# Mutating a nanobody against an archaeal lipoate–protein ligase

The target is an archaeal lipoate–protein ligase, or possibly one domain of it. Its site combines helices and loops, mixing charged and hydrophobic side chains.

Target sequence: MIGMASKKVLNGKLVTVLIDYHDMIRKIRISGDFFIHPEESINEIEEFLVGLDVRLEKEVIEYKLRNFIRMRDIKLIGFDEEDLTNVIKEAVK

Starting nanobody: EVQLVESGGGTVQPGGSLRLSCEVSGTISRIYQLGWDRQAPGKQRELVATINIDGIKMYADSVKGRFAISRDKDKNTVYLEMNNLKPEDTAVYYCDVIGRPRGSEGSYLSWGQGTQVTVSS

A model of the two together, with the target as the first chain:
């Protein structure tokens, strides 16, 4: 299945996701007018999310994202892990 | 119900090695991700390593090249081989799993009670 969602974060940036999934994420693309440092880290986040069950509770996805982002010392500007999780959950409805 | 039991912790000198094990028990139909986190006194829990359903491994920069995560699918056991240990590796190490219990529609994150690793000169 293919899911897509976008969100304009309040006082932030546009975040769009495109997800190929079944019971789990097979492929995800995250785009928008946000900034991320290091810039290539968006690919690491996309790869990290592959294999997660789309029916996971929002709080679990957010926890895993926060810890991964901290582990890799990734800086998100214009959105946060909660925003990204919300867009992911909307895309797989 | 899913349960995790960590073992293999202990005290070693700097430069030493340890192998942590985590046995995942209970009735599980599918495992999506296995991982190791750690927490040092007064610090936040941090992700150390993960291995997903496809066997893709990811590591914290601080342990890359020194630690290796692996899985034995036959025993539902995840391992963390820790080499060239440093004092900053001192922490309680927790394993975790994202999995679907048999008969469940959903997946859940579970983790164990942890095993202490102490690296001291």
């Amino acid at each position: 299945m293919i899911g897509m969602a976008s969100k304009k974060v309040l006082n932030g940036k546009l975040v769009t996701v495109l997800i190929d999934y079944h019971d789990m994420i097979r492929k995800i693309r995250i785009s928008g007018d946000f900034f991320i440092h290091p810039e290539e880290s968006i690919n690491e986040i996309e790869e990290f999310l592959v294999g997660l069950d789309v029916r996971l509770e929002k709080e679990v996805i957010e926890y895993k994202l926060r810890n991964f982002i901290r582990m890799r010392d990734i800086k998100l500007i214009g959105f946060d892990e909660e925003d990204l999780t919300n867009v992911i959950k909307e895309a797989v409805k | 119900e899913v349960q995790l039991v960590e073992s293999g912790g202990g005290t070693v000198q700097p430069g030493g090695s340890l192998r942590l094990s985590c046995e995942v028990s209970g009735t599980i139909s599918r495992i999506y991700q296995l991982g190791w986190d750690r927490q040092a006194p007064g610090k936040q829990r941090e992700l150390v390593a993960t291995i997903n359903i496809d066997g893709i491994k990811m590591y914290a920069d601080s342990v890359k090249g020194r630690f290796a995560i692996s899985r034995d699918k036959d025993k539902n056991t995840v391992y963390l081989e820790m080499n060239n240990l440093k004092p900053e590796d001192t922490a309680v190490y927790y394993c975790d799993v994202i999995g679907r219990p048999r008969g469940s529609e959903g997946s859940y994150l579970s983790w164990g009670q942890g095993t202490q690793v102490t690296v001291s000169s």

Numbering is sequential along each chain, not by an antibody scheme. Every structure and binding outcome here comes from computation rather than experiment. Each variant is compared with the parent sequence, the best design so far.

## CDR2 and a CDR3 salt bridge

The first variant pairs N52L with D96N. The binder's Asn52 grazes target Val50, while its Asp96 forms a salt bridge with target Lys64. The likely effect is that predicted binding gets much weaker. No reliable pose emerges. Losing the charge pair could be responsible, but the two mutations cannot be separated.

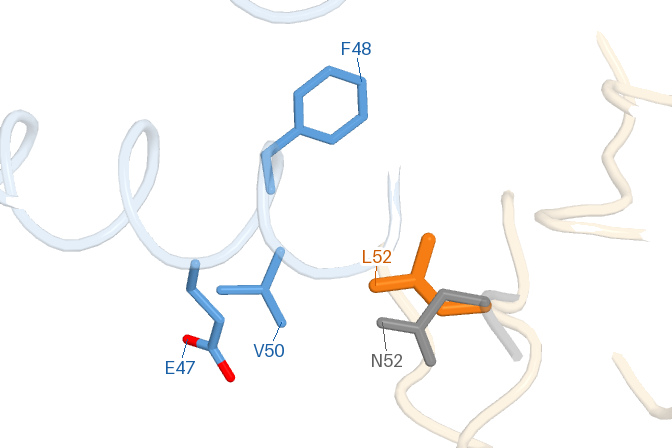
N52L laid onto the parent's pose near target Glu47, Phe48 and Val50, with the old side chain gray, the new one orange and target residues blue. The close-ups each come from a single predicted structure, whose polar contacts are dashed; the text counts only contacts that most of the models share.

I56G removes a CDR2 side chain that only brushes target Glu47. It would seem that this leaves predicted affinity far lower, with no dependable pose. So faint a contact hardly explains the loss, though glycine may loosen the loop.

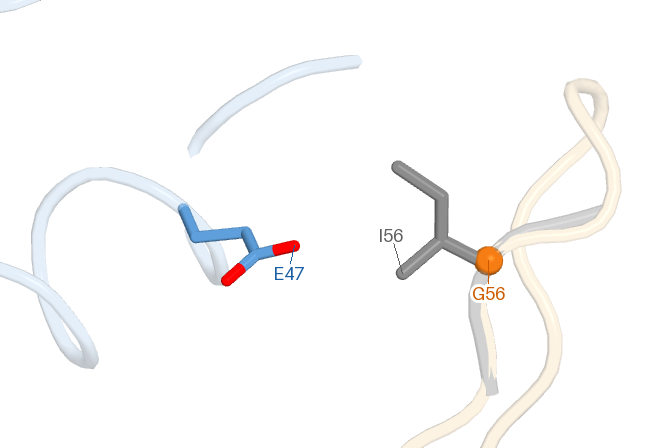
I56G laid onto the parent's pose beside target Glu47.

## The aromatics and charges of CDR1 and CDR3

Y32W replaces a CDR1 tyrosine that hydrogen-bonds to target Asp23 and Asp53 and rests against Met24 and Asp53. My guess from the modelling is that it greatly weakens binding. The complex cannot be placed confidently. Tryptophan is bulkier and lacks the hydroxyl, so it probably suits this polar spot poorly.

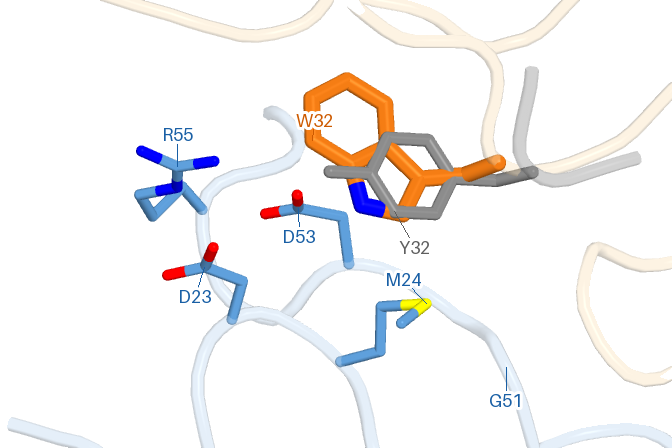
Y32W among target Asp23, Met24, Gly51, Asp53 and Arg55.

Y108F takes the hydroxyl off a CDR3 tyrosine in marginal contact with target Leu56. It appears highly detrimental to predicted binding, and the pose becomes uncertain. The target contacts do not explain why.

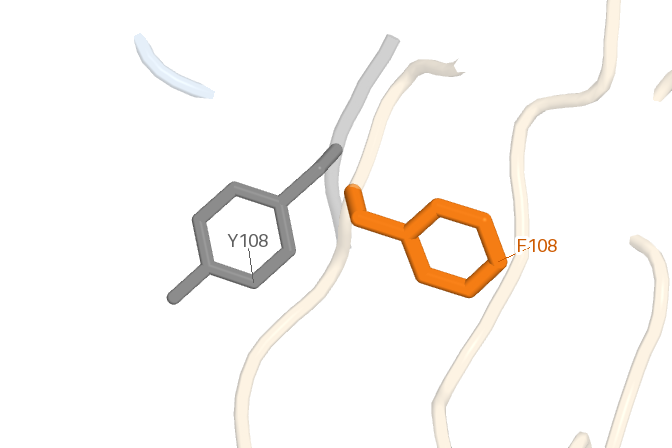
Y108F, with no target residue near enough to be drawn.

R30N exchanges the CDR1 arginine that pairs with target Asp23 for a shorter, neutral amide. In the prediction, this likely disfavors complex formation strongly. No convincing pose remains, plausibly because asparagine has neither the charge nor the reach for that salt bridge.

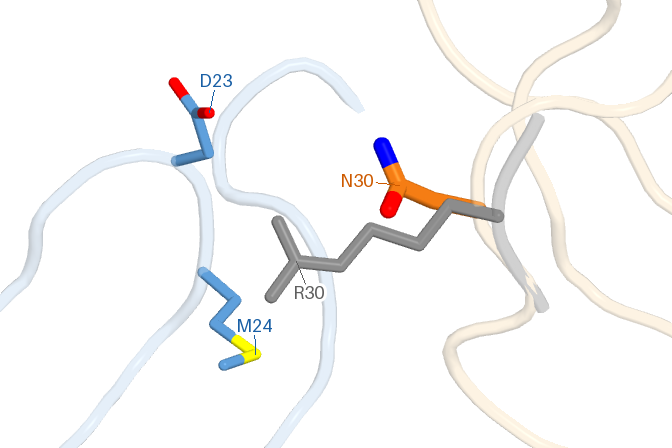
R30N near target Asp23 and Met24.

## The far end of CDR3

L109Y puts an aromatic ring where the binder's leucine lies against target Val60 and Tyr63. The likely effect is that modelled binding gets weaker. The pose is unreliable, so one can only infer that this helix surface fits leucine better than a long, rigid ring.

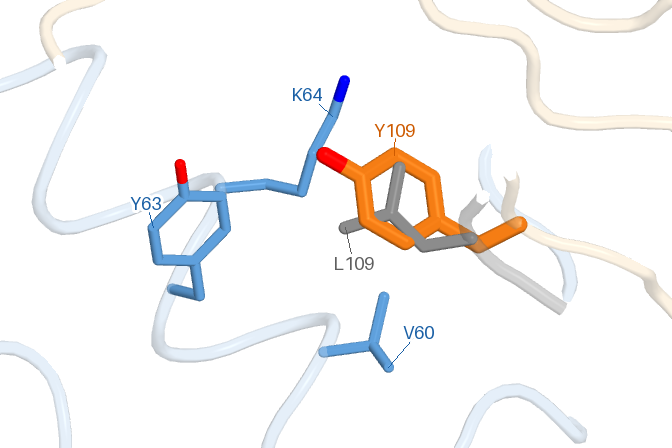
L109Y facing target Val60, Tyr63 and Lys64.

G106S adds a small side chain to a binder position with no consistent target contact. It would seem to leave predicted affinity higher. The new serine just reaches target Arg55, too lightly to explain much, but it may steady the loop by restricting the backbone. G106S joins the parent sequence.

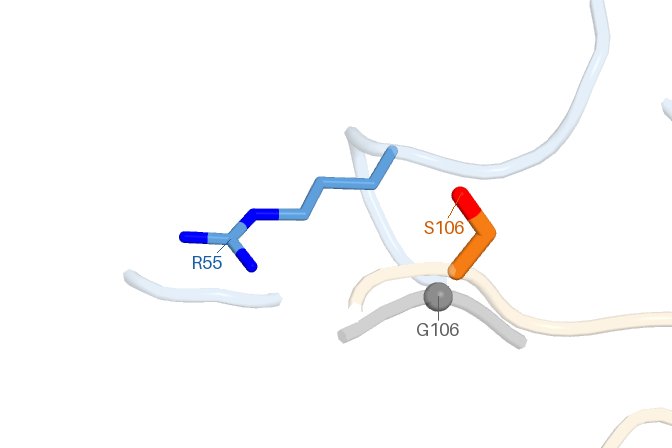
G106S beside target Arg55.

## Polar and aromatic positions across the loops

Q33N and R100D come together. The binder's Gln33 hydrogen-bonds to target Lys64, and its Arg100 sits near the like-charged target Arg55. My guess is that the pair sharply weakens predicted binding. No trustworthy pose forms. The shorter amide or the reversed charge could each be at fault, since target Asp53 is also nearby.

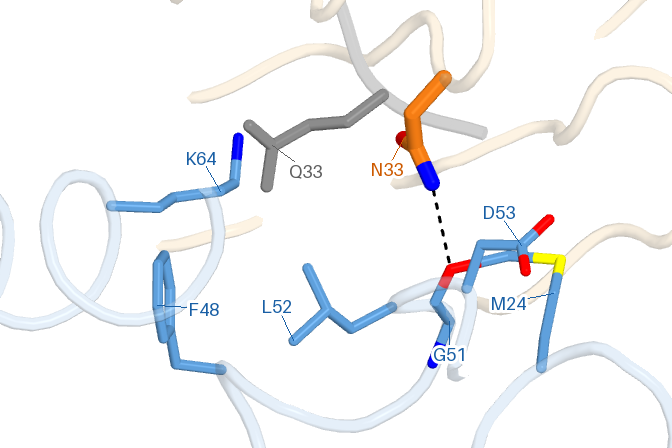
Q33N with target Phe48, Leu52, Asp53 and Lys64 among its neighbours.

Q33S is combined with Y108F, altering the binder's hydrogen bond to target Lys64 and its faint contact with target Leu56. The combination appears very detrimental to computed binding and leaves the pose unresolved. Y108F already fares that way alone, so little is learned about serine.

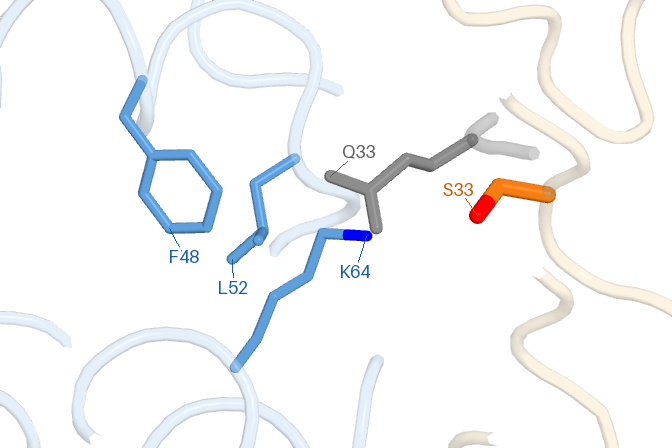
Q33S near target Phe48, Leu52 and Lys64.

The next variant carries M58F and E105D. The binder's Met58 nestles against target Glu47, Phe48 and Phe68, while its Glu105 makes a backbone hydrogen bond to target Arg55. The pair likely favors complex formation, by a large predicted margin. Both new residues keep those contacts. A phenyl ring may fit the two target phenylalanines more snugly than flexible methionine, and aspartate keeps the negative charge near the arginine, but neither mutation can be credited alone. Both enter the parent sequence.

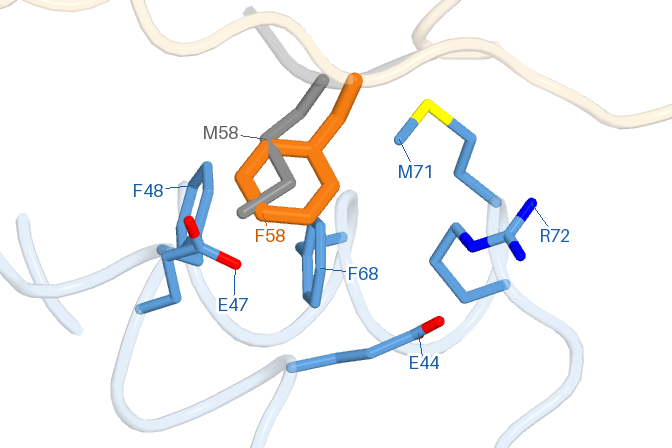
M58F among target Glu47, Phe48, Phe68 and Met71.

D105Y comes with the reversion S106G. The binder's Asp105 has the backbone hydrogen bond to target Arg55, and its Ser106 skims target Asp53 and Arg55. The likely effect is that predicted binding gets far weaker, with no credible pose. The variant drops an acid near the arginine and undoes an earlier gain, and both may contribute.

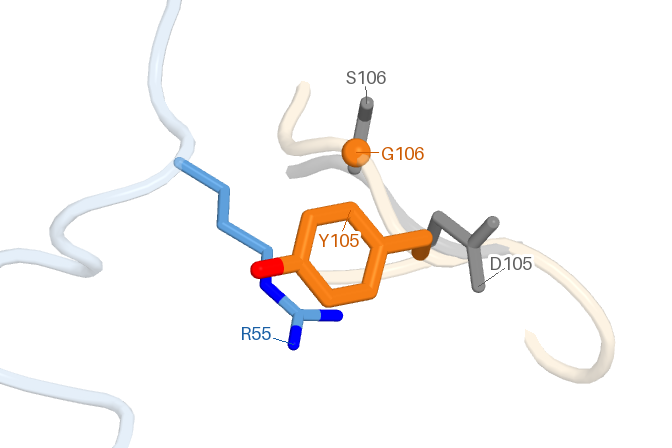
D105Y and S106G laid onto the parent's pose near target Arg55.

## CDR2 and CDR3 along the target's helices and loops

T50I changes a CDR2 threonine lying against target Phe48. It would seem to leave predicted affinity about where it was. Isoleucine touches the same ring, suggesting that either branched side chain serves. The parent sequence keeps threonine.

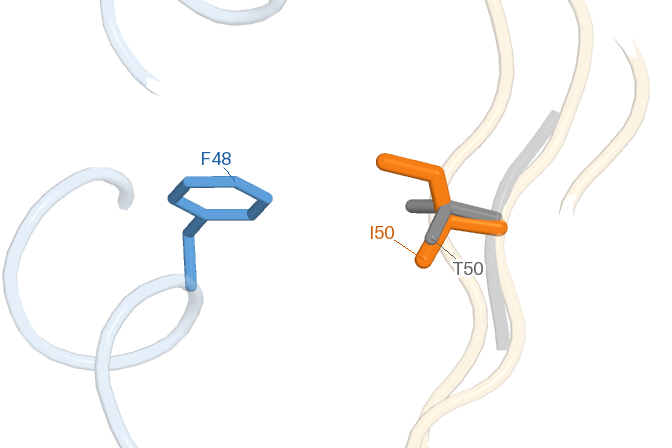
T50I against target Phe48.

S107Y enlarges a CDR3 serine that hydrogen-bonds to target Asp53 and sits against both Asp53 and Leu56. My guess is that it weakens modelled binding severely. No firm pose is found. Tyrosine also has a hydroxyl, but holds it much farther out, on a ring that probably has no room here.

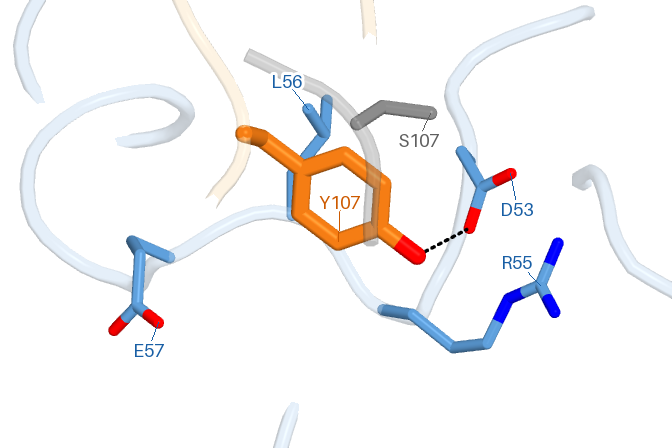
S107Y near target Asp53, Arg55, Leu56 and Glu57.

D54L replaces a CDR2 aspartate at the fringe of target Val50. It appears beneficial to predicted binding. Leucine lightly touches target Met24 as well as Val50, although the binder's Asp105 loses its backbone hydrogen bond to target Arg55. A nonpolar side chain presumably suits these hydrophobic neighbours better than a charge. D54L joins the parent sequence.

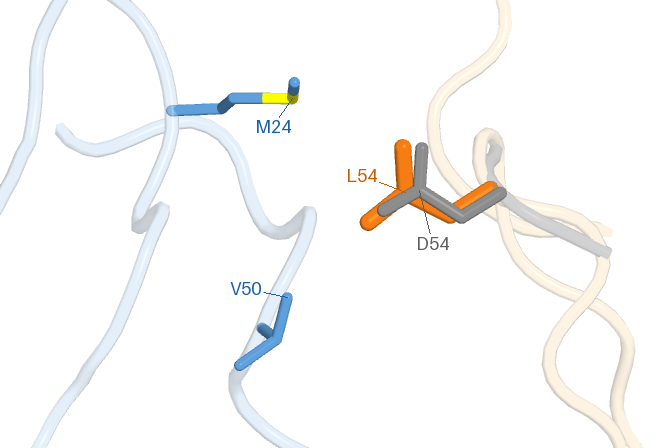
D54L beside target Met24 and Val50.

## Around target Lys64

L109S shrinks the binder leucine that now covers target Val60, Tyr63 and Lys64. This likely disfavors complex formation heavily, according to the prediction. Serine only grazes Val60 and Lys64. The binder's Gln33 also loses its hydrogen bond to target Lys64, while its Ser107 gains contact with target Leu56. Taken with L109Y, this suggests a need for a medium-sized hydrophobic side chain.

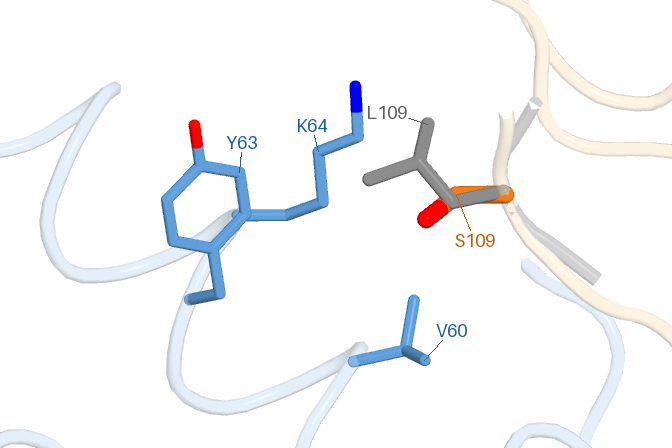
L109S facing target Val60, Tyr63 and Lys64.

Q33N and R100D return on the current parent sequence, where Gln33 hydrogen-bonds to target Lys64 and Arg100 forms a salt bridge with target Asp53. The likely effect is again that predicted binding gets much weaker. This time a pose forms: Asn33 keeps the hydrogen bond, and Asp100 pairs with target Arg55 but lies close to target Asp53. Elsewhere, the binder's Tyr32, Thr50 and Leu54 gain contacts, while its Ile56 loses one. Repulsion between the aspartates may outweigh the gains, though neither mutation is isolated.

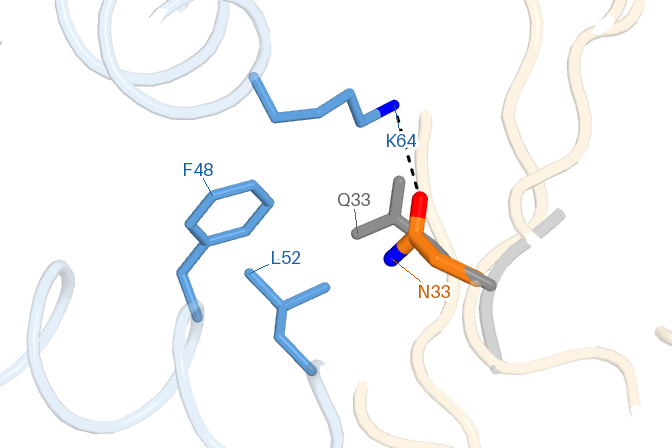
Q33N near target Phe48, Leu52 and Lys64.

Q33M with R100D alters the same links to target Lys64 and Asp53. It would seem to leave predicted affinity lower. Met33 trades the hydrogen bond for packing against target Phe48 and Lys64, and Asp100 finds no stable partner. The binder's Tyr32 and Ile98 gain contacts, but its Arg30 loses target Asp23 and its Ser107 loses target Asp53. The drop is smaller than with Q33N, perhaps because methionine's packing offers some compensation.

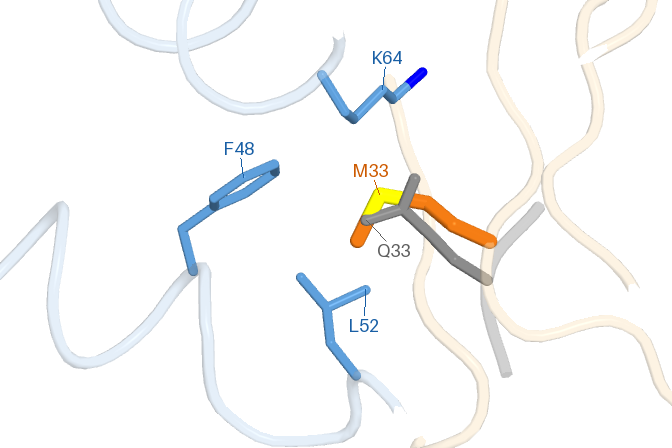
Q33M near target Phe48, Leu52 and Lys64.

## The resulting interface

The best design carries D54L, M58F, E105D and G106S. It is predicted to bind far better than the starting nanobody, with a confidently modelled interface.

Final sequence: EVQLVESGGGTVQPGGSLRLSCEVSGTISRIYQLGWDRQAPGKQRELVATINILGIKFYADSVKGRFAISRDKDKNTVYLEMNNLKPEDTAVYYCDVIGRPRGSDSSYLSWGQGTQVTVSS

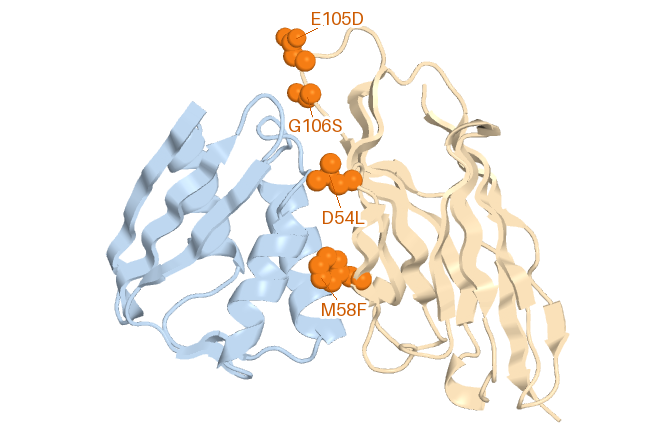
The whole final complex, with the target pale blue, the binder pale orange and the side chains changed from the start as orange spheres.

## What this target wants

The predictions favor hydrophobic cover for the target's helices: binder Phe58 against Phe48 and Phe68, binder Leu109 against Val60 and Tyr63, and binder Ile98 against Leu56 and Lys64. Framework residues Leu47, Ala60 and Trp111 extend that cover. Binder position 54 prefers leucine to aspartate, while position 50 accepts threonine or isoleucine.

Around these patches, the model pairs charges: binder Arg30 with target Asp23, Arg100 with target Asp53, Asp96 with target Lys64, and Asp61 with target Arg72. The binder's Gln33 and Ser107 add hydrogen bonds to target Lys64 and Asp53. The predictions also favor serine at binder position 106 and are compatible with a short acid at 105. Support for the binder's choices at 33, 52, 58, 96, 100 and 105 comes only from paired mutations.

They argue against bulkier rings at binder positions 32, 107 and 109, serine at 109, and giving up the charge at 30. Light contact is no guarantee that a position is free to change: the binder's Ile56 and Tyr108 start out barely reaching the target, yet I56G and Y108F each bring a large predicted loss.